Substitutions in a minibinder against ribonuclease P protein

The target is the ribonuclease P protein component of Candidatus Trichorickettsia mobilis.

Target sequence: MAISSLKNQAAFDKINQKGQRLHSPYCTIVILENVSASLPKYTDHISLGMKVSKKLGNAVIRNKIKRRIRHLIRIIPCYNSLNINLALIFIPKKNFDKVEFATLVNTVSHMLNTKSSLRDR

Starting binder sequence: ISLYVFEFLIRFFSKNKPLSPEDLRILEEAYRRFKKGDKEFTEEEIKLLSEMEKEAQRYFDEQD

Folding the sequences together gives this model.
Amino acid sequence: MAISSLKNQAAFDKINQKGQRLHSPYCTIVILENVSASLPKYTDHISLGMKVSKKLGNAVIRNKIKRRIRHLIRIIPCYNSLNINLALIFIPKKNFDKVEFATLVNTVSHMLNTKSSLRDR
Amino acid sequence: ISLYVFEFLIRFFSKNKPLSPEDLRILEEAYRRFKKGDKEFTEEEIKLLSEMEKEAQRYFDEQD
Repeated sequence: MAISSLKNQAAFDKINQKGQRLHSPYCTIVILENVSASLPKYTDHISLGMKVSKKLGNAVIRNKIKRRIRHLIRIIPCYNSLNINLALIFIPKKNFDKVEFATLVNTVSHMLNTKSSLRDR
Repeated sequence: ISLYVFEFLIRFFSKNKPLSPEDLRILEEAYRRFKKGDKEFTEEEIKLLSEMEKEAQRYFDEQD
């Protein structure tokens, strides 16, 4: 399982517009499946983008947050149908860097595993 | 301990700090039982999982 970074604004915009939004107290995740035709295929199965607000801290703090997100996404299995391209925008909330490891793992795993089948448009 | 954390710990340690063969065997059997819905852990399994969780927490908190 490998992760590539989203590299262009058009990819971010498409995911943000069409993706399914998953909410938690610690972060928001926007997921879009079957994006192979719309995004460059760089590696394997997950294209990861991050929107880390400058209000969350200075560059040192924001880089720590980004590293935590990469660890979470790299290790947590995605339970979706699995030979497809999955695109994901991770949007951490205030105090994300202070949340305990187990809490983040449970939260993010639950979000990814129990996606709501909301209105599709 | 949840199934999500259990799976995370197994993957985390396989990538970063491999377990001894004995500990790995203990965890693989416990994971098989837990995945089938058996939530009972032995004292040995609980101790090992607790130590693994603490180590992963330290790694997660570590800064470059």

All structures and binding changes described here are computed predictions, not experimental observations.

1. What does Q57S do in the binder's third helix, where the glutamine rests against target F101 and hydrogen-bonds to its backbone? Result: The variant is predicted to bind better and becomes the incumbent. Serine gives up the hydrogen bond but still touches F101. The backbone of binder D61 gains a bond to target R67, while that of binder F60 loses one to target R68. A shorter side chain may let the helix settle more comfortably beside F101.

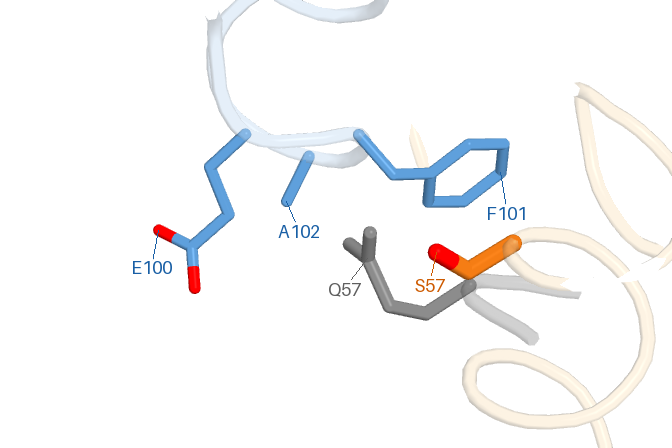
Q57S near target E100, F101 and A102, with the old side chain in gray, the new one in orange and target residues in blue. Dashes in these pictures mark polar contacts in a single prediction; only those that persist from model to model count as bonds in the text.

2. In the first helix, binder R11 lies against target I75 and P77. How does R11H fare? Result: Predicted affinity is far lower, and the incumbent stays. The variant cannot be placed reliably on the target, so its contacts are unknown. Arginine's long, flexible stem may cover these nonpolar residues in a way that a short ring cannot.

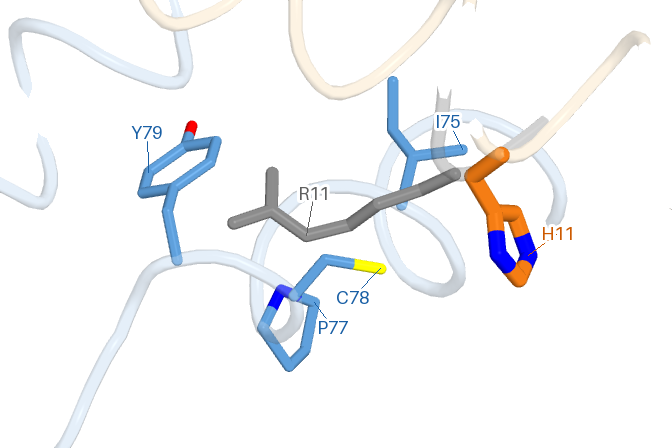
R11H with target I75, P77, C78 and Y79.

3. Binder K15, further along the first helix, only grazes target R74 and I75. What comes of K15Y? Result: The substitution is predicted to be neutral and is not kept. Tyrosine makes fuller contact with I75, but the backbone bond from binder D61 to target R67 disappears. Extra contact at this edge of the site seems to bring no net gain.

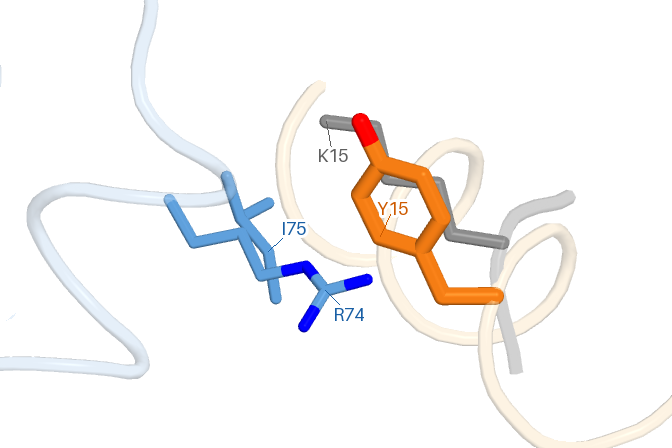
K15Y with target R74 and I75.

4. What happens when F8M and F60Y are made together? Binder F8 sits among target I75, I76, F101 and V105, and binder F60 meets target R68, H71, L72, F101 and L104. Result: The pair is predicted to be strongly deleterious and is discarded. No dependable binding arrangement emerges. Removing a ring from one largely nonpolar patch or adding a hydroxyl to the other could each be costly, and this round cannot separate the two.

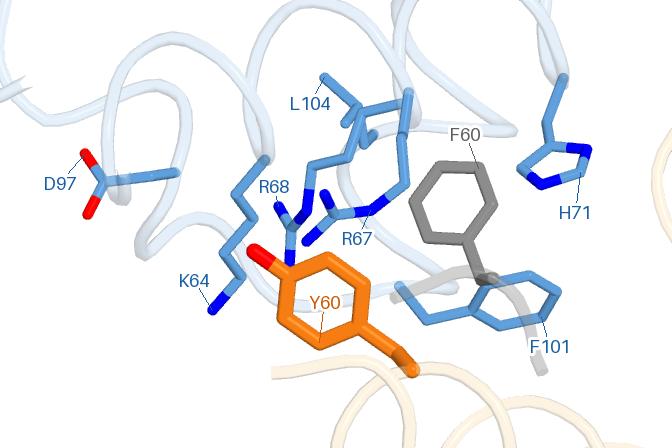
F60Y, laid onto the incumbent's pose, with target residues including R68, H71, F101 and L104.

5. Binder V5, early in the first helix, touches target A102 and V105. What is the effect of V5L? Result: The variant ranks about level with the incumbent, so valine remains. Leucine keeps the contact with V105 but not with A102, and binder L9 loses touch with target F101. The position appears to accept a somewhat larger aliphatic group without profiting from it.

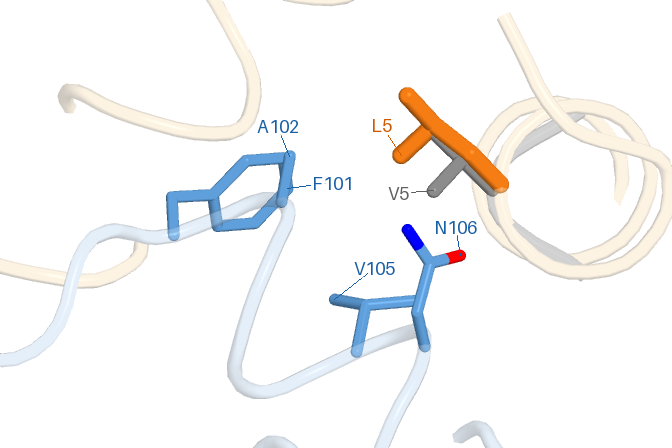
V5L with target F101, A102, V105 and N106.

6. How does the binder respond to Y4M with K15L? Its Y4 lies along target N106, S109, H110 and N113 and hydrogen-bonds to N113, while its K15 brushes target R74 and I75. Result: The combination is predicted to impair binding and is dropped. Methionine reaches only S109 and H110, with no hydrogen bond, and leucine hardly meets I75. Tyrosine's ring and hydroxyl probably suit this polar stretch better, although K15L may share the blame.

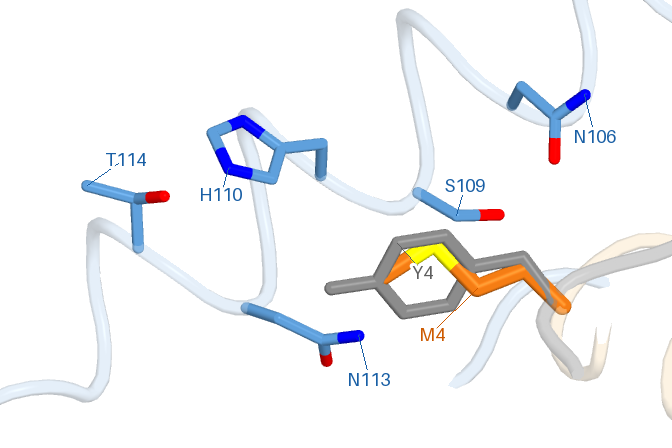
Y4M with target N106, S109, H110, N113 and T114.

7. Binder L9, in the first helix, leans on target F101. What follows from L9F? Result: The design ranks far lower, and leucine is retained. The model finds no convincing way to seat the variant. Since L9's contact with F101 lapses at no evident cost in round 5, the likelier problem is the added bulk, which may crowd F101 or the binder's own helices.

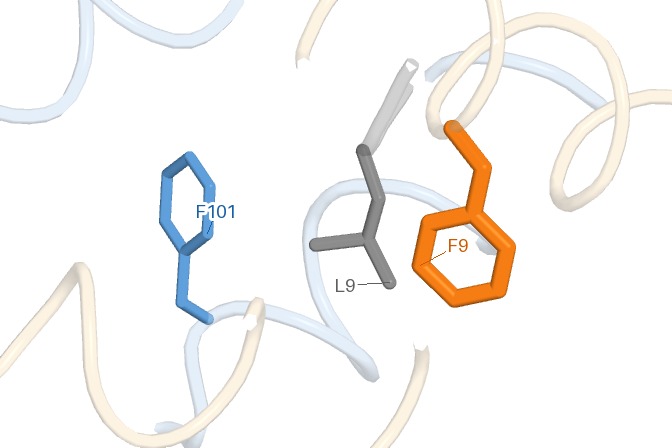
L9F with target F101.

8. What do F41L and F60I do as a pair? Binder F41 is in a loop with no lasting hold on the target, and binder F60 touches target R68, H71, L72, F101 and L104. Result: Predicted affinity is higher, and both substitutions enter the incumbent. L41 also stays clear of the target. I60 keeps R68, H71 and F101, lets go of L72 and L104, and bonds through its backbone to target R67. Binder L9 and E53 lose contact with F101, and binder Y4 no longer nestles against target N113. A compact side chain may fit better at 60, but an effect of L41 on the binder's fold cannot be excluded.

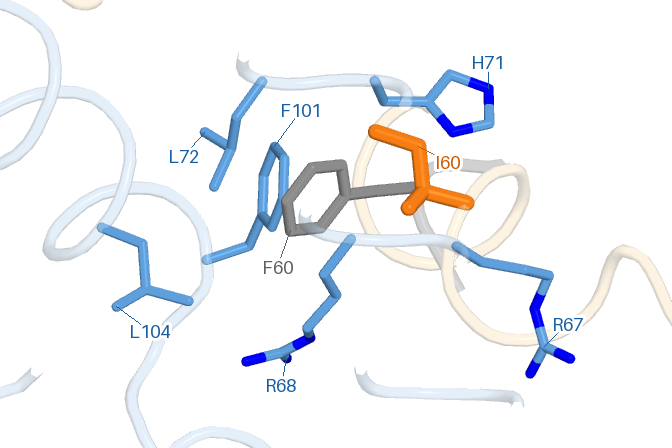
F60I with target R67, R68, H71, L72, F101 and L104.

9. In the first helix, binder F12 rests on target H71 and I75. How does F12H turn out? Result: It is predicted to bind much worse and is not adopted. The modelled complex is too uncertain for contacts to be read. Histidine is also a ring, but a smaller and more polar one, and is probably a poor cover for the hydrophobic I75.

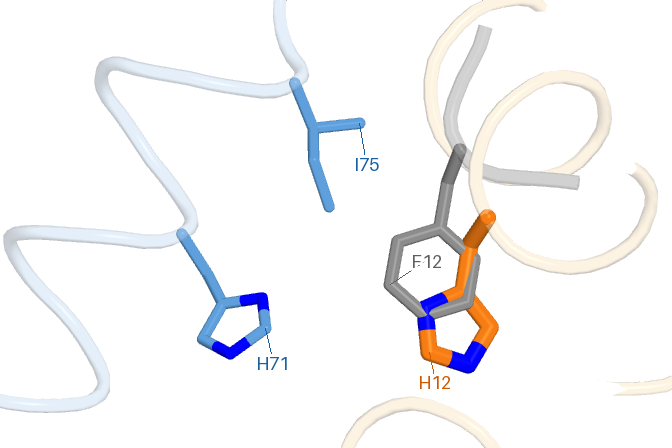
F12H with target H71 and I75.

10. What is the outcome of F8I with R11M? Binder F8 contacts target I75, I76, F101 and V105, and binder R11 contacts target I75 and P77. Result: Together they are predicted to impair binding severely, leaving the incumbent unchanged. No trustworthy pose is found. Isoleucine may underfill the space of F8's ring, and methionine lacks arginine's charged tip. Both positions have figured in earlier large losses, so either could be responsible.

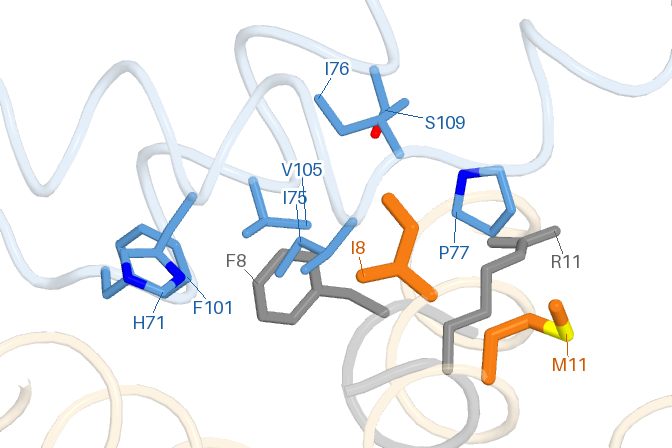
F8I and R11M with target residues including I75, I76, P77, F101 and V105.

11. Binder Q63, in the tail after the third helix, makes only glancing contact with target R67. What does Q63H change? Result: The substitution is predicted to be beneficial and is carried forward. The backbone of H63 now hydrogen-bonds to target H71, while the backbone bond from binder I60 to R67 is lost. As the new bond comes from the main chain, histidine may act by repositioning the tail.

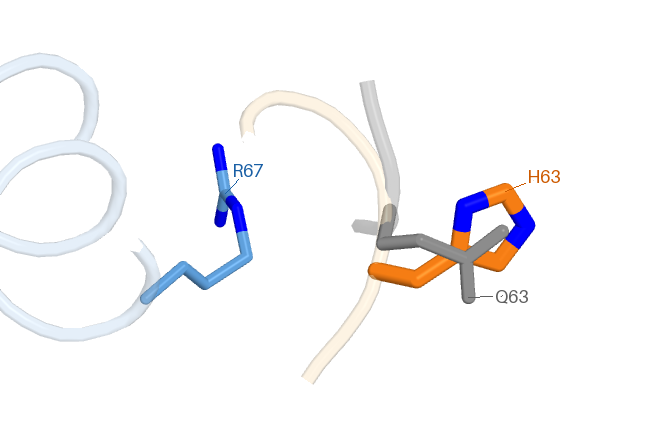
Q63H with target R67.

12. Binder I60 sits against target R68, H71 and F101. How does I60Y compare? Result: The variant ranks lower, so isoleucine stays. Tyrosine leaves R68, touches H71, I75 and F101, and bonds to H71 through its backbone. Binder S57 gains a hydrogen bond to target E100, and binder V5 shifts from target V105 to N106. Binder F8 loses target I76, and binder R11 loses I75. The longer, hydroxyl-tipped side chain seems to be accommodated at the expense of the first helix's nonpolar contacts.

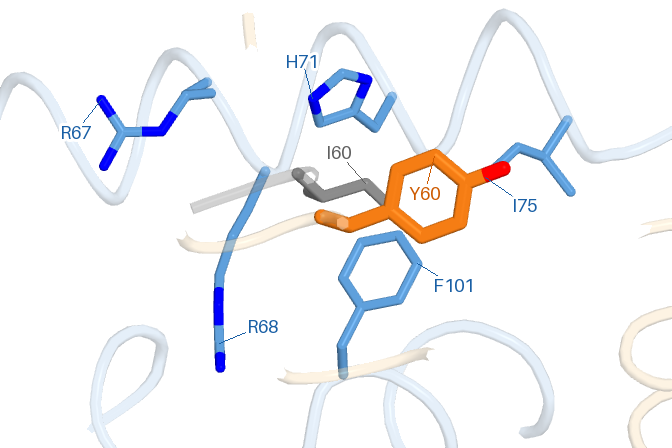
I60Y with target R67, R68, H71, I75 and F101.

13. At the end of the third helix, binder D61 touches target K64, forms salt bridges with K64 and R68, and bonds through its backbone to target R67. What does D61N bring? Result: It is predicted to improve binding and joins the incumbent. The salt bridges go, but asparagine still touches K64, keeps the backbone bond and hydrogen-bonds to R68. Binder L9, E53 and A56 regain contact with target F101, while binder I60 parts from R68. Exposed salt bridges often contribute little, and a neutral amide may free the binder to close around F101.

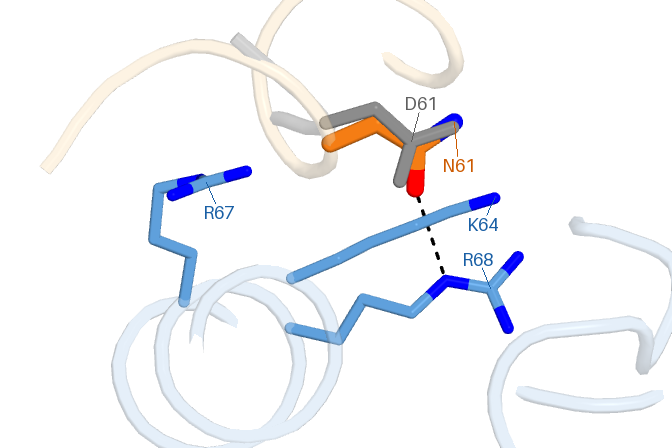
D61N with target K64, R67 and R68.

14. What happens with Y59W and I60Y, neighbors in the third helix? Binder Y59 touches target H71, and binder I60 touches target H71 and F101. Result: Predicted affinity falls sharply, and neither is kept. The variant has no well-defined position on the target. Enlarging adjacent side chains may overcrowd H71, but tyrosine at 60 is already suspect from round 12, so tryptophan's part is unclear.

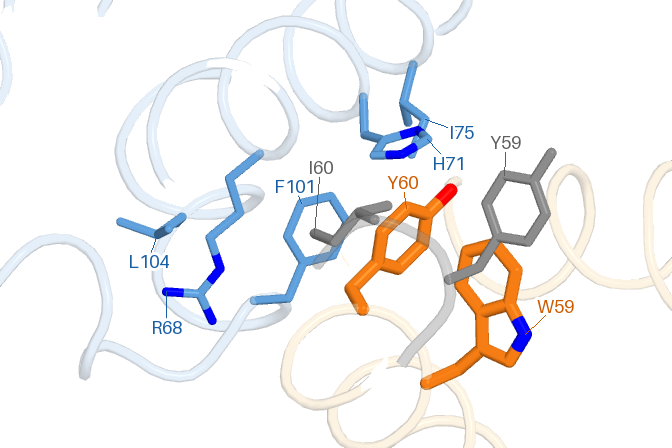
Y59W and I60Y with target R68, H71, I75, F101 and L104.

15. How does I60Y behave alone now that the binder carries N61, with I60 resting on target H71 and F101? Result: It is predicted to be strongly deleterious, and the incumbent stands. Unlike in round 12, no credible complex is obtained. The two backgrounds differ only by D61N, which suggests that the fit with N61 leaves less room for tyrosine. I60Y alone could therefore account for round 14.

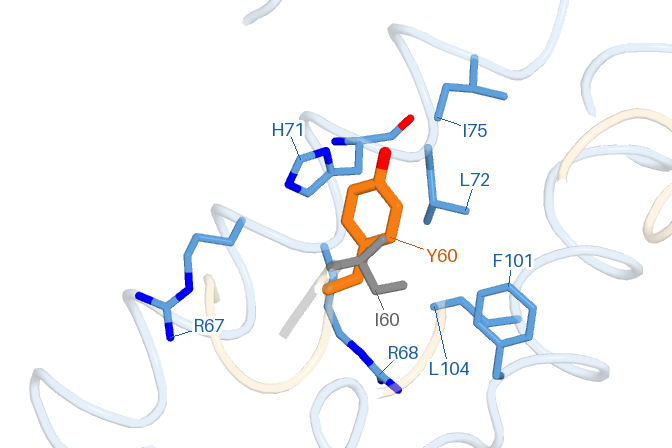
I60Y, laid onto the incumbent's pose, with target residues including H71, L72, I75 and F101.

16. Binder E53, in the third helix, lies against target F101. What does E53A do? Result: The variant is predicted to bind far worse and is set aside, with no reliable pose to inspect. Glutamate's stem may help enclose F101, yet the design from round 8 ranks higher despite losing that contact. The contacts alone do not explain so large a drop.

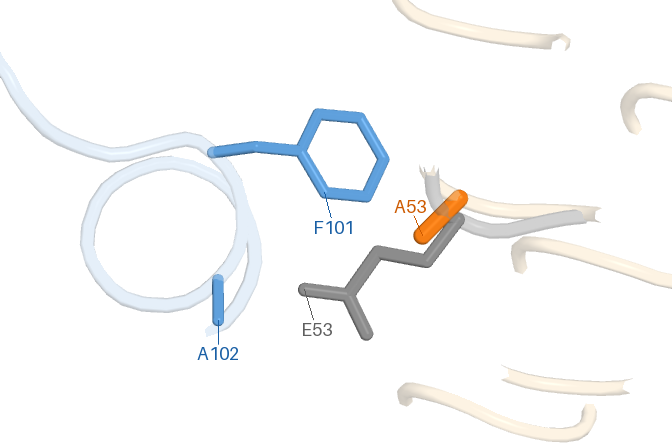
E53A, laid onto the incumbent's pose, with target F101 and A102.

17. The binder's C-terminal residue, D64, only skims target R67, R70 and H71. What is the effect of D64N? Result: The design ranks much lower, so aspartate is kept. The model cannot settle on a placement, which such light contacts do not explain. With D61 already neutralized, this negative charge may matter for longer-range attraction to the target's basic helix.

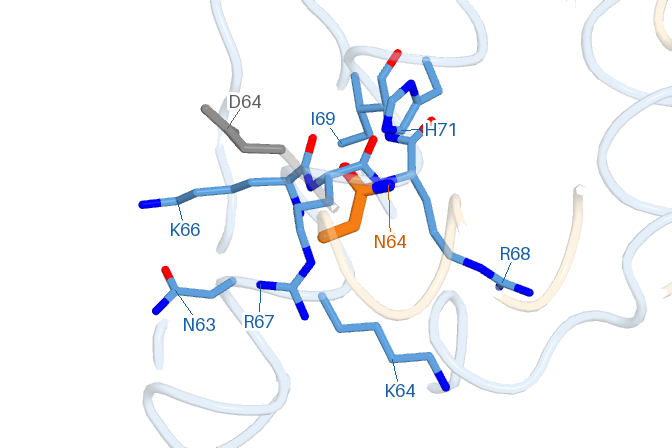
D64N, laid onto the incumbent's pose, with target residues including K64, R67, R68 and H71.

18. What comes of pairing E51M with I60Y? Binder E51, in the third helix, has no consistent contact with the target, while binder I60 meets target H71 and F101. Result: The pair is predicted to impair binding greatly and is not taken up. Its position on the target is again unresolved. I60Y does the same alone in round 15, so little can be inferred about E51M.

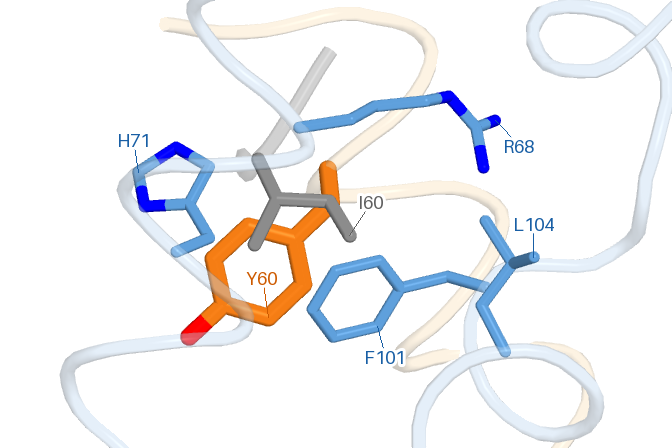
I60Y with target R68, H71, F101 and L104.

The best design overall is the incumbent from round 13, carrying F41L, Q57S, F60I, D61N and Q63H. It is predicted to bind far better than the starting binder, and its interface is modelled with confidence.

Final binder sequence: ISLYVFEFLIRFFSKNKPLSPEDLRILEEAYRRFKKGDKELTEEEIKLLSEMEKEASRYINEHD

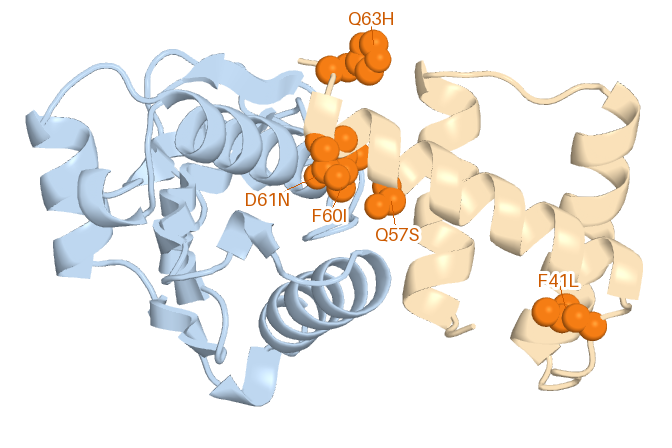
The whole final complex, with the target in pale blue, the binder in pale orange and the side chains that differ from the start as orange spheres.

What does this target want from a binder? The predictions favor close, mostly nonpolar cover of target F101 and the patch formed by L72, I75, I76 and V105. Binder F8 spans that surface, though its substitutions are tested only in pairs. Phenylalanine at binder 12 and arginine at 11 cover target I75, and histidine is disfavored at both. Around target F101, the predictions favor leucine over phenylalanine at binder 9, glutamate over alanine at 53, serine over glutamine at 57, and isoleucine at 60, whose gain comes together with F41L. Tyrosine at 60 is the clearest thing to avoid, as every variant containing it ranks lower.

At the polar ends of the site, the predictions lean toward tyrosine at binder 4, along target N106, S109 and H110. Beside the target's basic helix, from K64 to H71, they favor a neutral hydrogen-bonding asparagine at binder 61, histidine at 63 and an acidic residue at 64, so charge is best judged one position at a time. Larger side chains at binder 5 and 15 bring no predicted gain.